Researcher: The target is archemetzincin, with this sequence: MIVHLLPFGEVEGGLLLHLAEELPKVVEVSVKIEVPLLFPRDSYHRWRKQYLADPFLEVLPQGGVGIRYVGLVDEDLYVPGLNFVFGVADPDRGRAIVALARLRQDFYGLEPDKELFYERSLKEVVHELGHTWGLPHCPDPRCIMHFSNSLYDTDRKGTQFCERCRQKLAHFL

The starting nanobody is: QVQLQESGGGLVQAGGSLRLSCAVSGIIIEIVPMYWYRQAPGKQRELVAIIIYNGKTNYADSAKGRFTISRDNTKNTVYLQMDNLKPEDTAVYYCNAEWSQRDYWGQGTQVTVSS

Modeller: All the structures and binding effects here are predictions, not measurements, and they may be mistaken.

Researcher: Numbering straight along each chain, what does I52->M/S100->G/Q101->G do for the nanobody?

Modeller: The predicted effect is positive, and this variant becomes the current lead. In CDR2, position 52 shifts its packing from the target's L110 to Y108, and binder N58 loses its hydrogen bond to the backbone of target G109. In CDR3, G100 gives up serine's side-chain contacts with target N149 but keeps the backbone hydrogen bond. G101 loses glutamine's packing against target L82, F84 and F147, yet its backbone now pairs with F84 as well as N83. Glycine's flexibility may let the loop fit the target's backbone more closely, though no single mutation can take the credit.

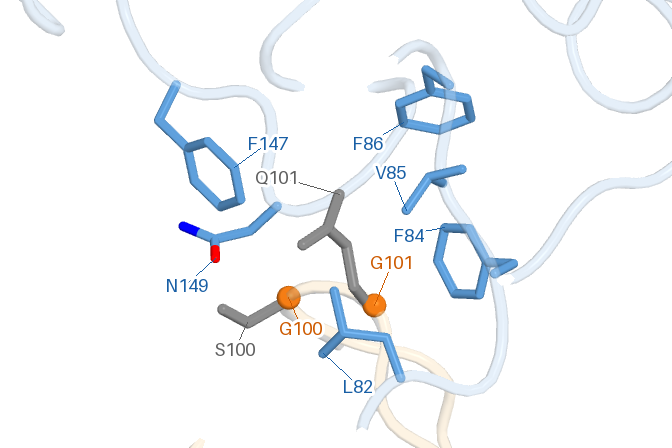
Q101->G and S100->G are shown by target L82, F84, F147 and N149, with old side chains gray, new ones orange and target residues blue. Throughout, dashed lines are the polar contacts of just the one model drawn; the text follows the consensus of the predictions, so the two can differ.

Researcher: What about I50->M/N58->L/G100->S?

Modeller: Strongly negative in the prediction. In the current lead, CDR2 residues I50 and N58 rest against the target's Y108 and G109, while G100 pairs with the backbone of target N149. The variant has no reliable placement, so its contacts are unknown. Serine 100 fits in the starting design, which casts some suspicion on the CDR2 mutations.

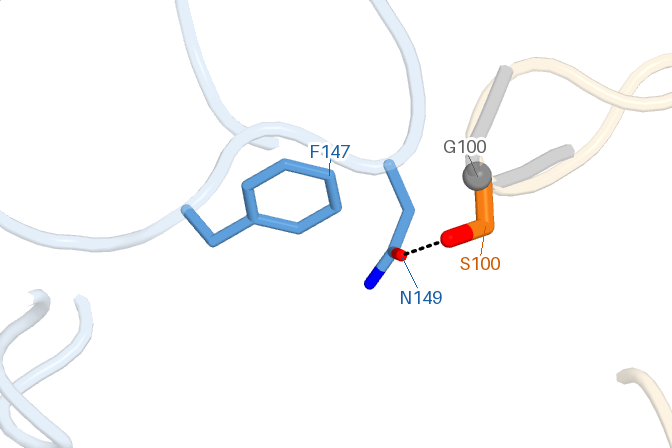
G100->S is shown beside target F147 and N149.

Researcher: How does Y53->F/D103->E fare?

Modeller: Its predicted effect is strongly negative. Y53 in CDR2 lies against target L151, Y152 and D155 and hydrogen-bonds to D155, while D103 in CDR3 hydrogen-bonds to target N83. Phenylalanine lacks tyrosine's hydroxyl, and glutamate pushes the acid farther out. Either could disrupt a polar contact, but the modelled complex is too uncertain to show which.

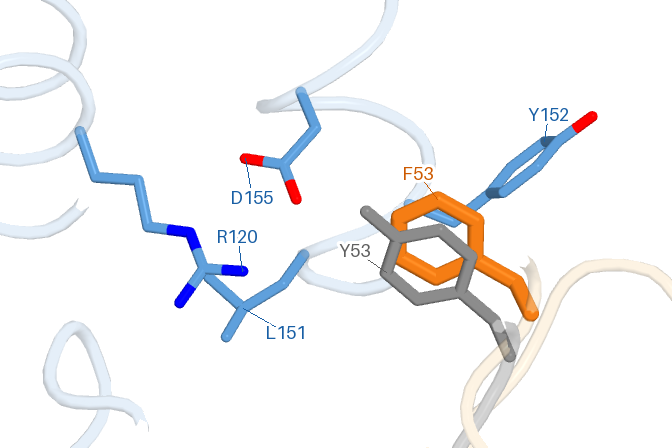
Y53->F is shown with target R120, L151, Y152 and D155.

Researcher: And I31->T, in CDR1?

Modeller: The predicted effect is positive, so T31 joins the current lead. Like isoleucine, it sits against target Y152 and makes a backbone hydrogen bond to S150. Elsewhere, binder D103 gains a backbone hydrogen bond to target N83. A smaller, more polar side chain that is still branched may suit this spot, although the unchanged local contacts don't explain the gain.

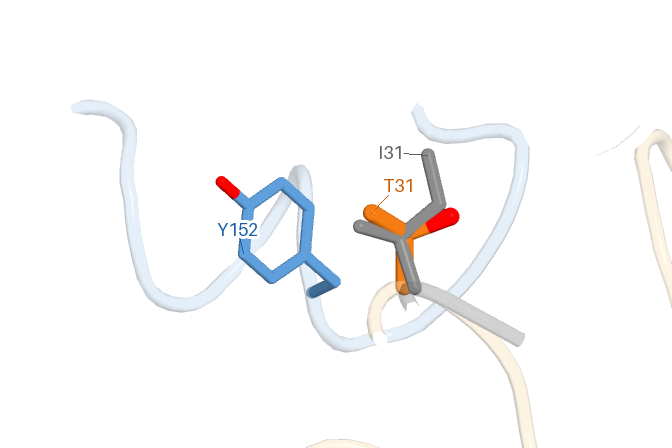
I31->T is shown next to target Y152.

Researcher: What happens with Y53->R?

Modeller: A large negative effect is predicted, and the nanobody no longer has a dependable position on the target. Arginine could in principle form a salt bridge with target D155, tyrosine's hydrogen-bond partner. But tyrosine also lays a ring against target Y152, and a flexible, charged chain is apparently a poor substitute.

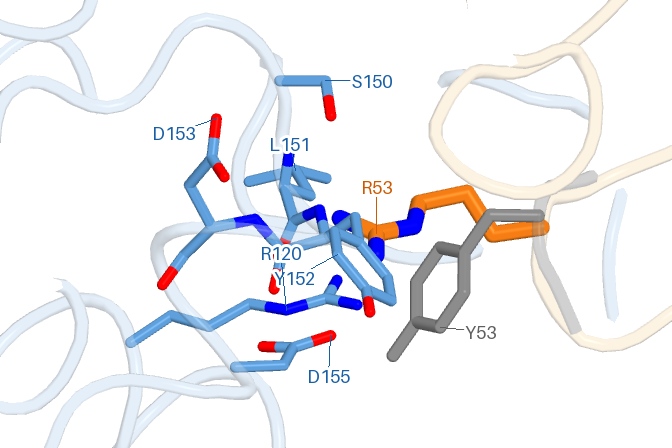
Y53->R, overlaid on the earlier design's pose, is shown near target R120, L151, Y152 and D155.

Researcher: What does Y35->R/E98->D give?

Modeller: The predicted effect is strongly negative, with no trustworthy arrangement of the complex. Y35 in CDR1 only grazes target Y108, whereas E98 in CDR3 leans on target F84 and forms a salt bridge with the target's R102. Aspartate may be too short for that bridge, and a new arginine could repel the target's. The two mutations can't be separated here.

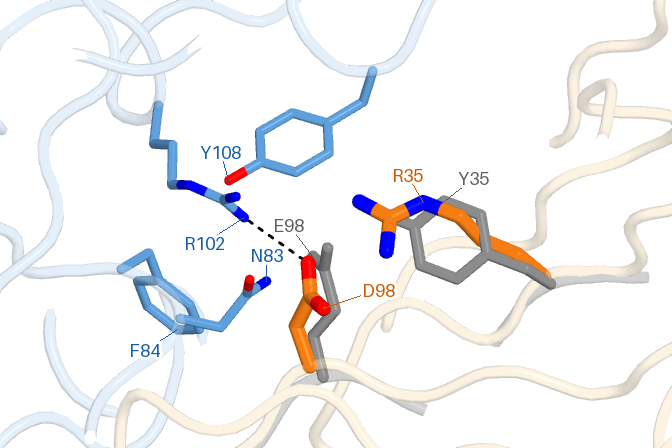
E98->D and Y35->R are shown with target N83, F84, R102 and Y108.

Researcher: How about E30->A?

Modeller: The predicted effect is about neutral, and the current lead keeps E30. This CDR1 position only brushes target Y152 with either side chain, so the acid probably contributes little. Binder D103 loses its backbone hydrogen bond to target N83 without evident cost.

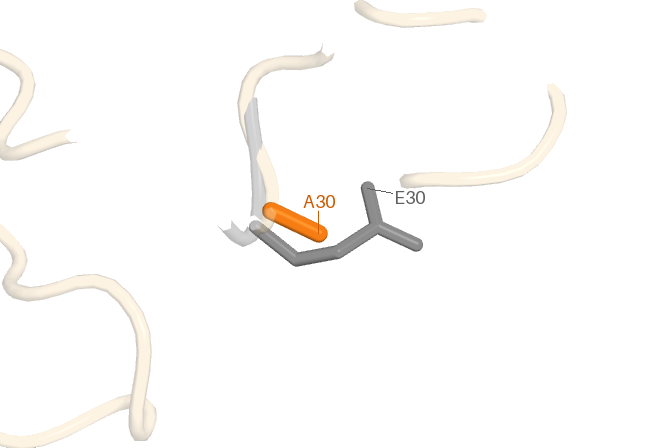
E30->A is shown with no target residue close enough to be drawn.

Researcher: And T31->D/K56->L?

Modeller: That pair has a strongly negative predicted effect, which the contacts don't explain. D31 keeps the backbone hydrogen bond to target S150 and the packing against Y152, and L56 in CDR2 meets target L110 as lysine does. Holding an acid against an aromatic ring may be costly, as may the shift toward negative charge that both mutations bring.

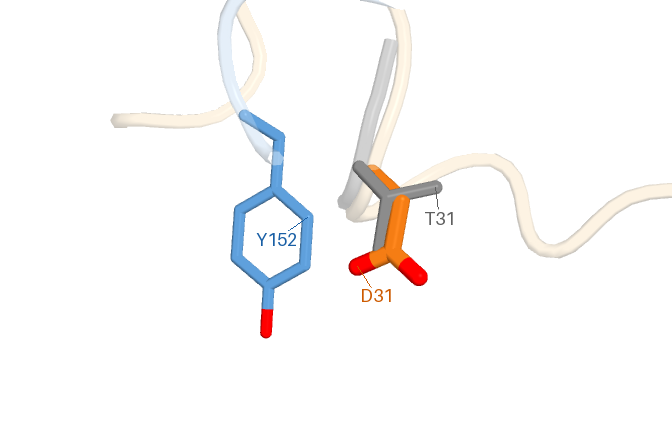
T31->D is shown beside target Y152.

Researcher: What comes of T31->N/Y53->K?

Modeller: The prediction is strongly negative. The variant can't be placed with confidence, so it is unclear whether N31 preserves threonine's contacts with target S150 and Y152. Lysine at 53 offers target D155 a positive charge but removes the aromatic ring. The resemblance to Y53->R suggests that this loss matters, though N31 may contribute.

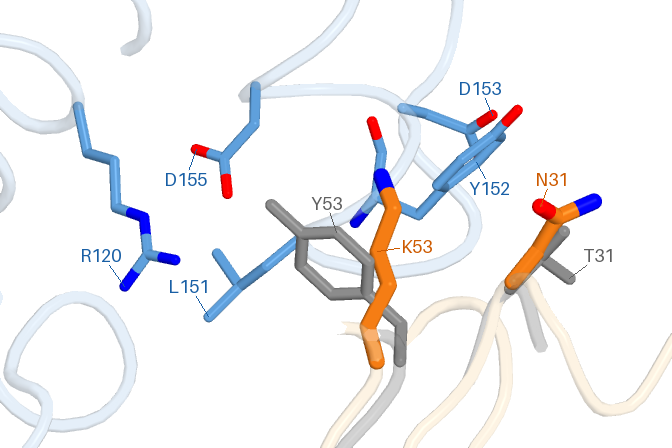
Y53->K and T31->N, overlaid on the earlier design's pose, are shown near target L151, Y152 and D155.

Researcher: How does E30->V/Y35->S/D103->E compare with the current lead?

Modeller: Its predicted effect is negative. V30 stays at the fringe of target Y152, and E103 retains the packing and backbone hydrogen bond with target N83. The visible difference is at 35, where the small serine loses tyrosine's light touch on target Y108. That ring might also support neighbouring binder residues, but any of these mutations could be responsible.

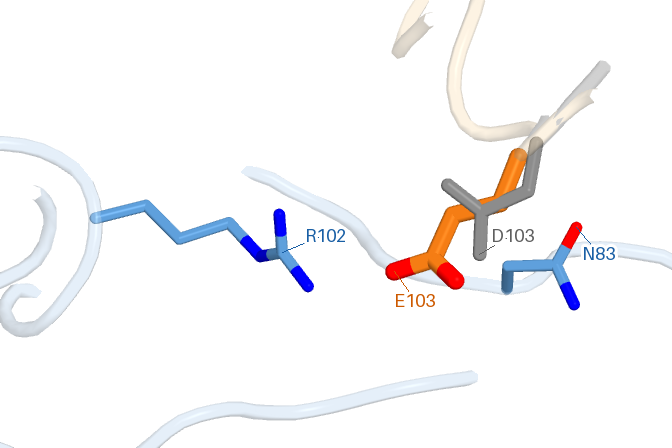
D103->E is shown with target N83 and R102.

Researcher: What about Y53->G alone?

Modeller: It comes out strongly negative in the prediction. Glycine makes no lasting contact with the target, so the packing against Y152 and D155 goes, along with the hydrogen bond to D155. Binder D103 also loses its backbone bond to target N83. As a lone mutation, this is good evidence that the modelled interface depends on the tyrosine side chain.

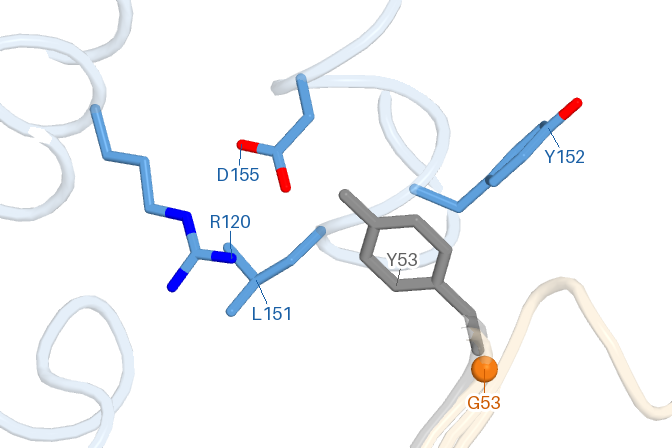
Y53->G is shown by target R120, L151, Y152 and D155.

Researcher: And M52->Q/Y53->F/D103->E?

Modeller: The predicted effect is negative by a wide margin, and no convincing binding position emerges. In the current lead, M52 lies against target Y108 and L110, a hydrophobic patch that probably suits glutamine less. E103 can keep the contacts with target N83, as it does alongside V30 and S35. Both variants containing F53 lack a reliable placement, which hints that the hydroxyl's bond to target D155 matters, although F53 never appears alone.

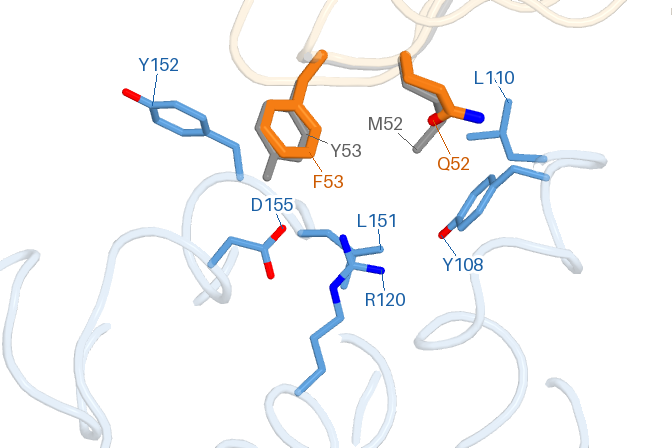
Y53->F and M52->Q, overlaid on the earlier design's pose, are shown with target Y108, L110, Y152 and D155.

Researcher: What does Y35->Q/G100->W/D103->T do?

Modeller: It has a large negative predicted effect. The original residues respectively skim target Y108, pair with the backbone of N149 and bond to N83, while the new contacts are too uncertain to describe. Tryptophan could crowd the place where the backbones meet, but the other mutations may share the blame.

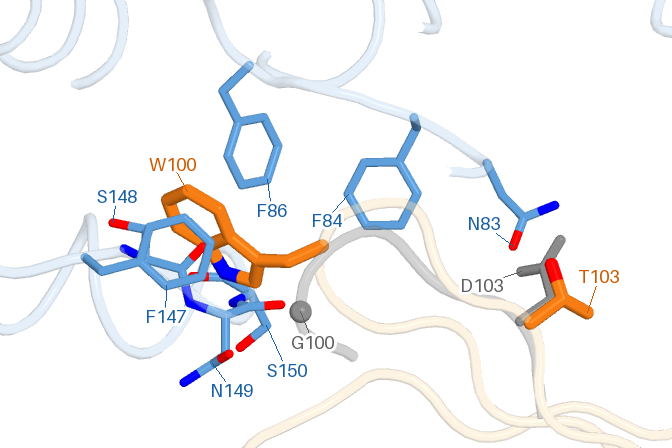
G100->W and D103->T, overlaid on the earlier design's pose, are shown among target N83, F84, F147 and N149.

Researcher: How does I50->F turn out?

Modeller: The predicted effect is strongly negative. Phenylalanine still meets target Y108, but binder N58 comes away from target G109, D103 loses its backbone bond to target N83, and Y53 picks up contact with target L151. These scattered changes suggest that the bulkier ring shifts how the nanobody sits.

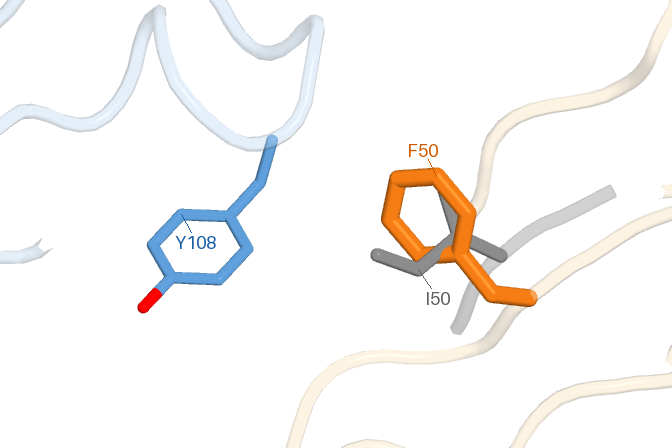
I50->F is shown next to target Y108.

Researcher: What about T57->I/D103->A?

Modeller: Here the predicted effect is positive, and both mutations enter the current lead. Position 57 in CDR2 hardly reaches target L110 before or after. A103 keeps the packing and backbone hydrogen bond with target N83, so neither needs the acid. Shedding a charge may make this spot easier to bury, but the contacts don't reveal which mutation helps or why.

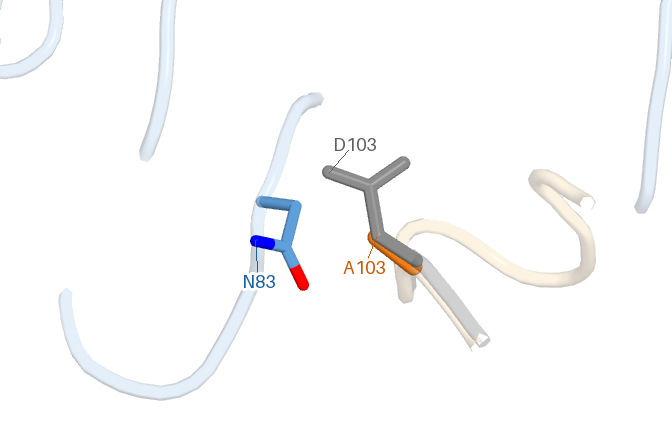
D103->A is shown beside target N83.

Researcher: Which design is best overall?

Modeller: The one carrying I31->T/I52->M/T57->I/S100->G/Q101->G/D103->A. Its predicted effect relative to the start is strongly positive, and its interface is modelled with confidence. Its sequence is: QVQLQESGGGLVQAGGSLRLSCAVSGIIIETVPMYWYRQAPGKQRELVAIIMYNGKINYADSAKGRFTISRDNTKNTVYLQMDNLKPEDTAVYYCNAEWGGRAYWGQGTQVTVSS

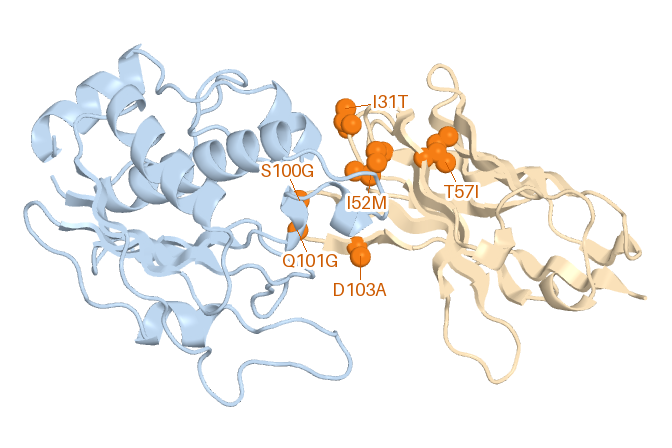
The final complex is shown with the target pale blue, the binder pale orange and side chains that differ from the start as orange spheres.

Researcher: So what does this target want from a binder?

Modeller: The predictions most clearly favor tyrosine at 53, with a ring against target Y152 and a hydrogen bond to D155. Nearby, they prefer threonine to isoleucine at 31. For the target's Y108 and L110 patch, they favor hydrophobic side chains of moderate size, as in I50 and M52.

In CDR3, they favor small residues and backbone hydrogen bonds: glycines at 100 and 101 against target N149, N83 and F84, and alanine at 103 against N83, though each comes with other mutations. They also favor keeping E98 for its salt bridge to the target's R102.

The predictions argue against replacing Y53 or putting phenylalanine at 50. More tentatively, because the evidence comes from combined mutations, they disfavor bulk at 100, an acid at 31, a shorter acid at 98 and the loss of Y35.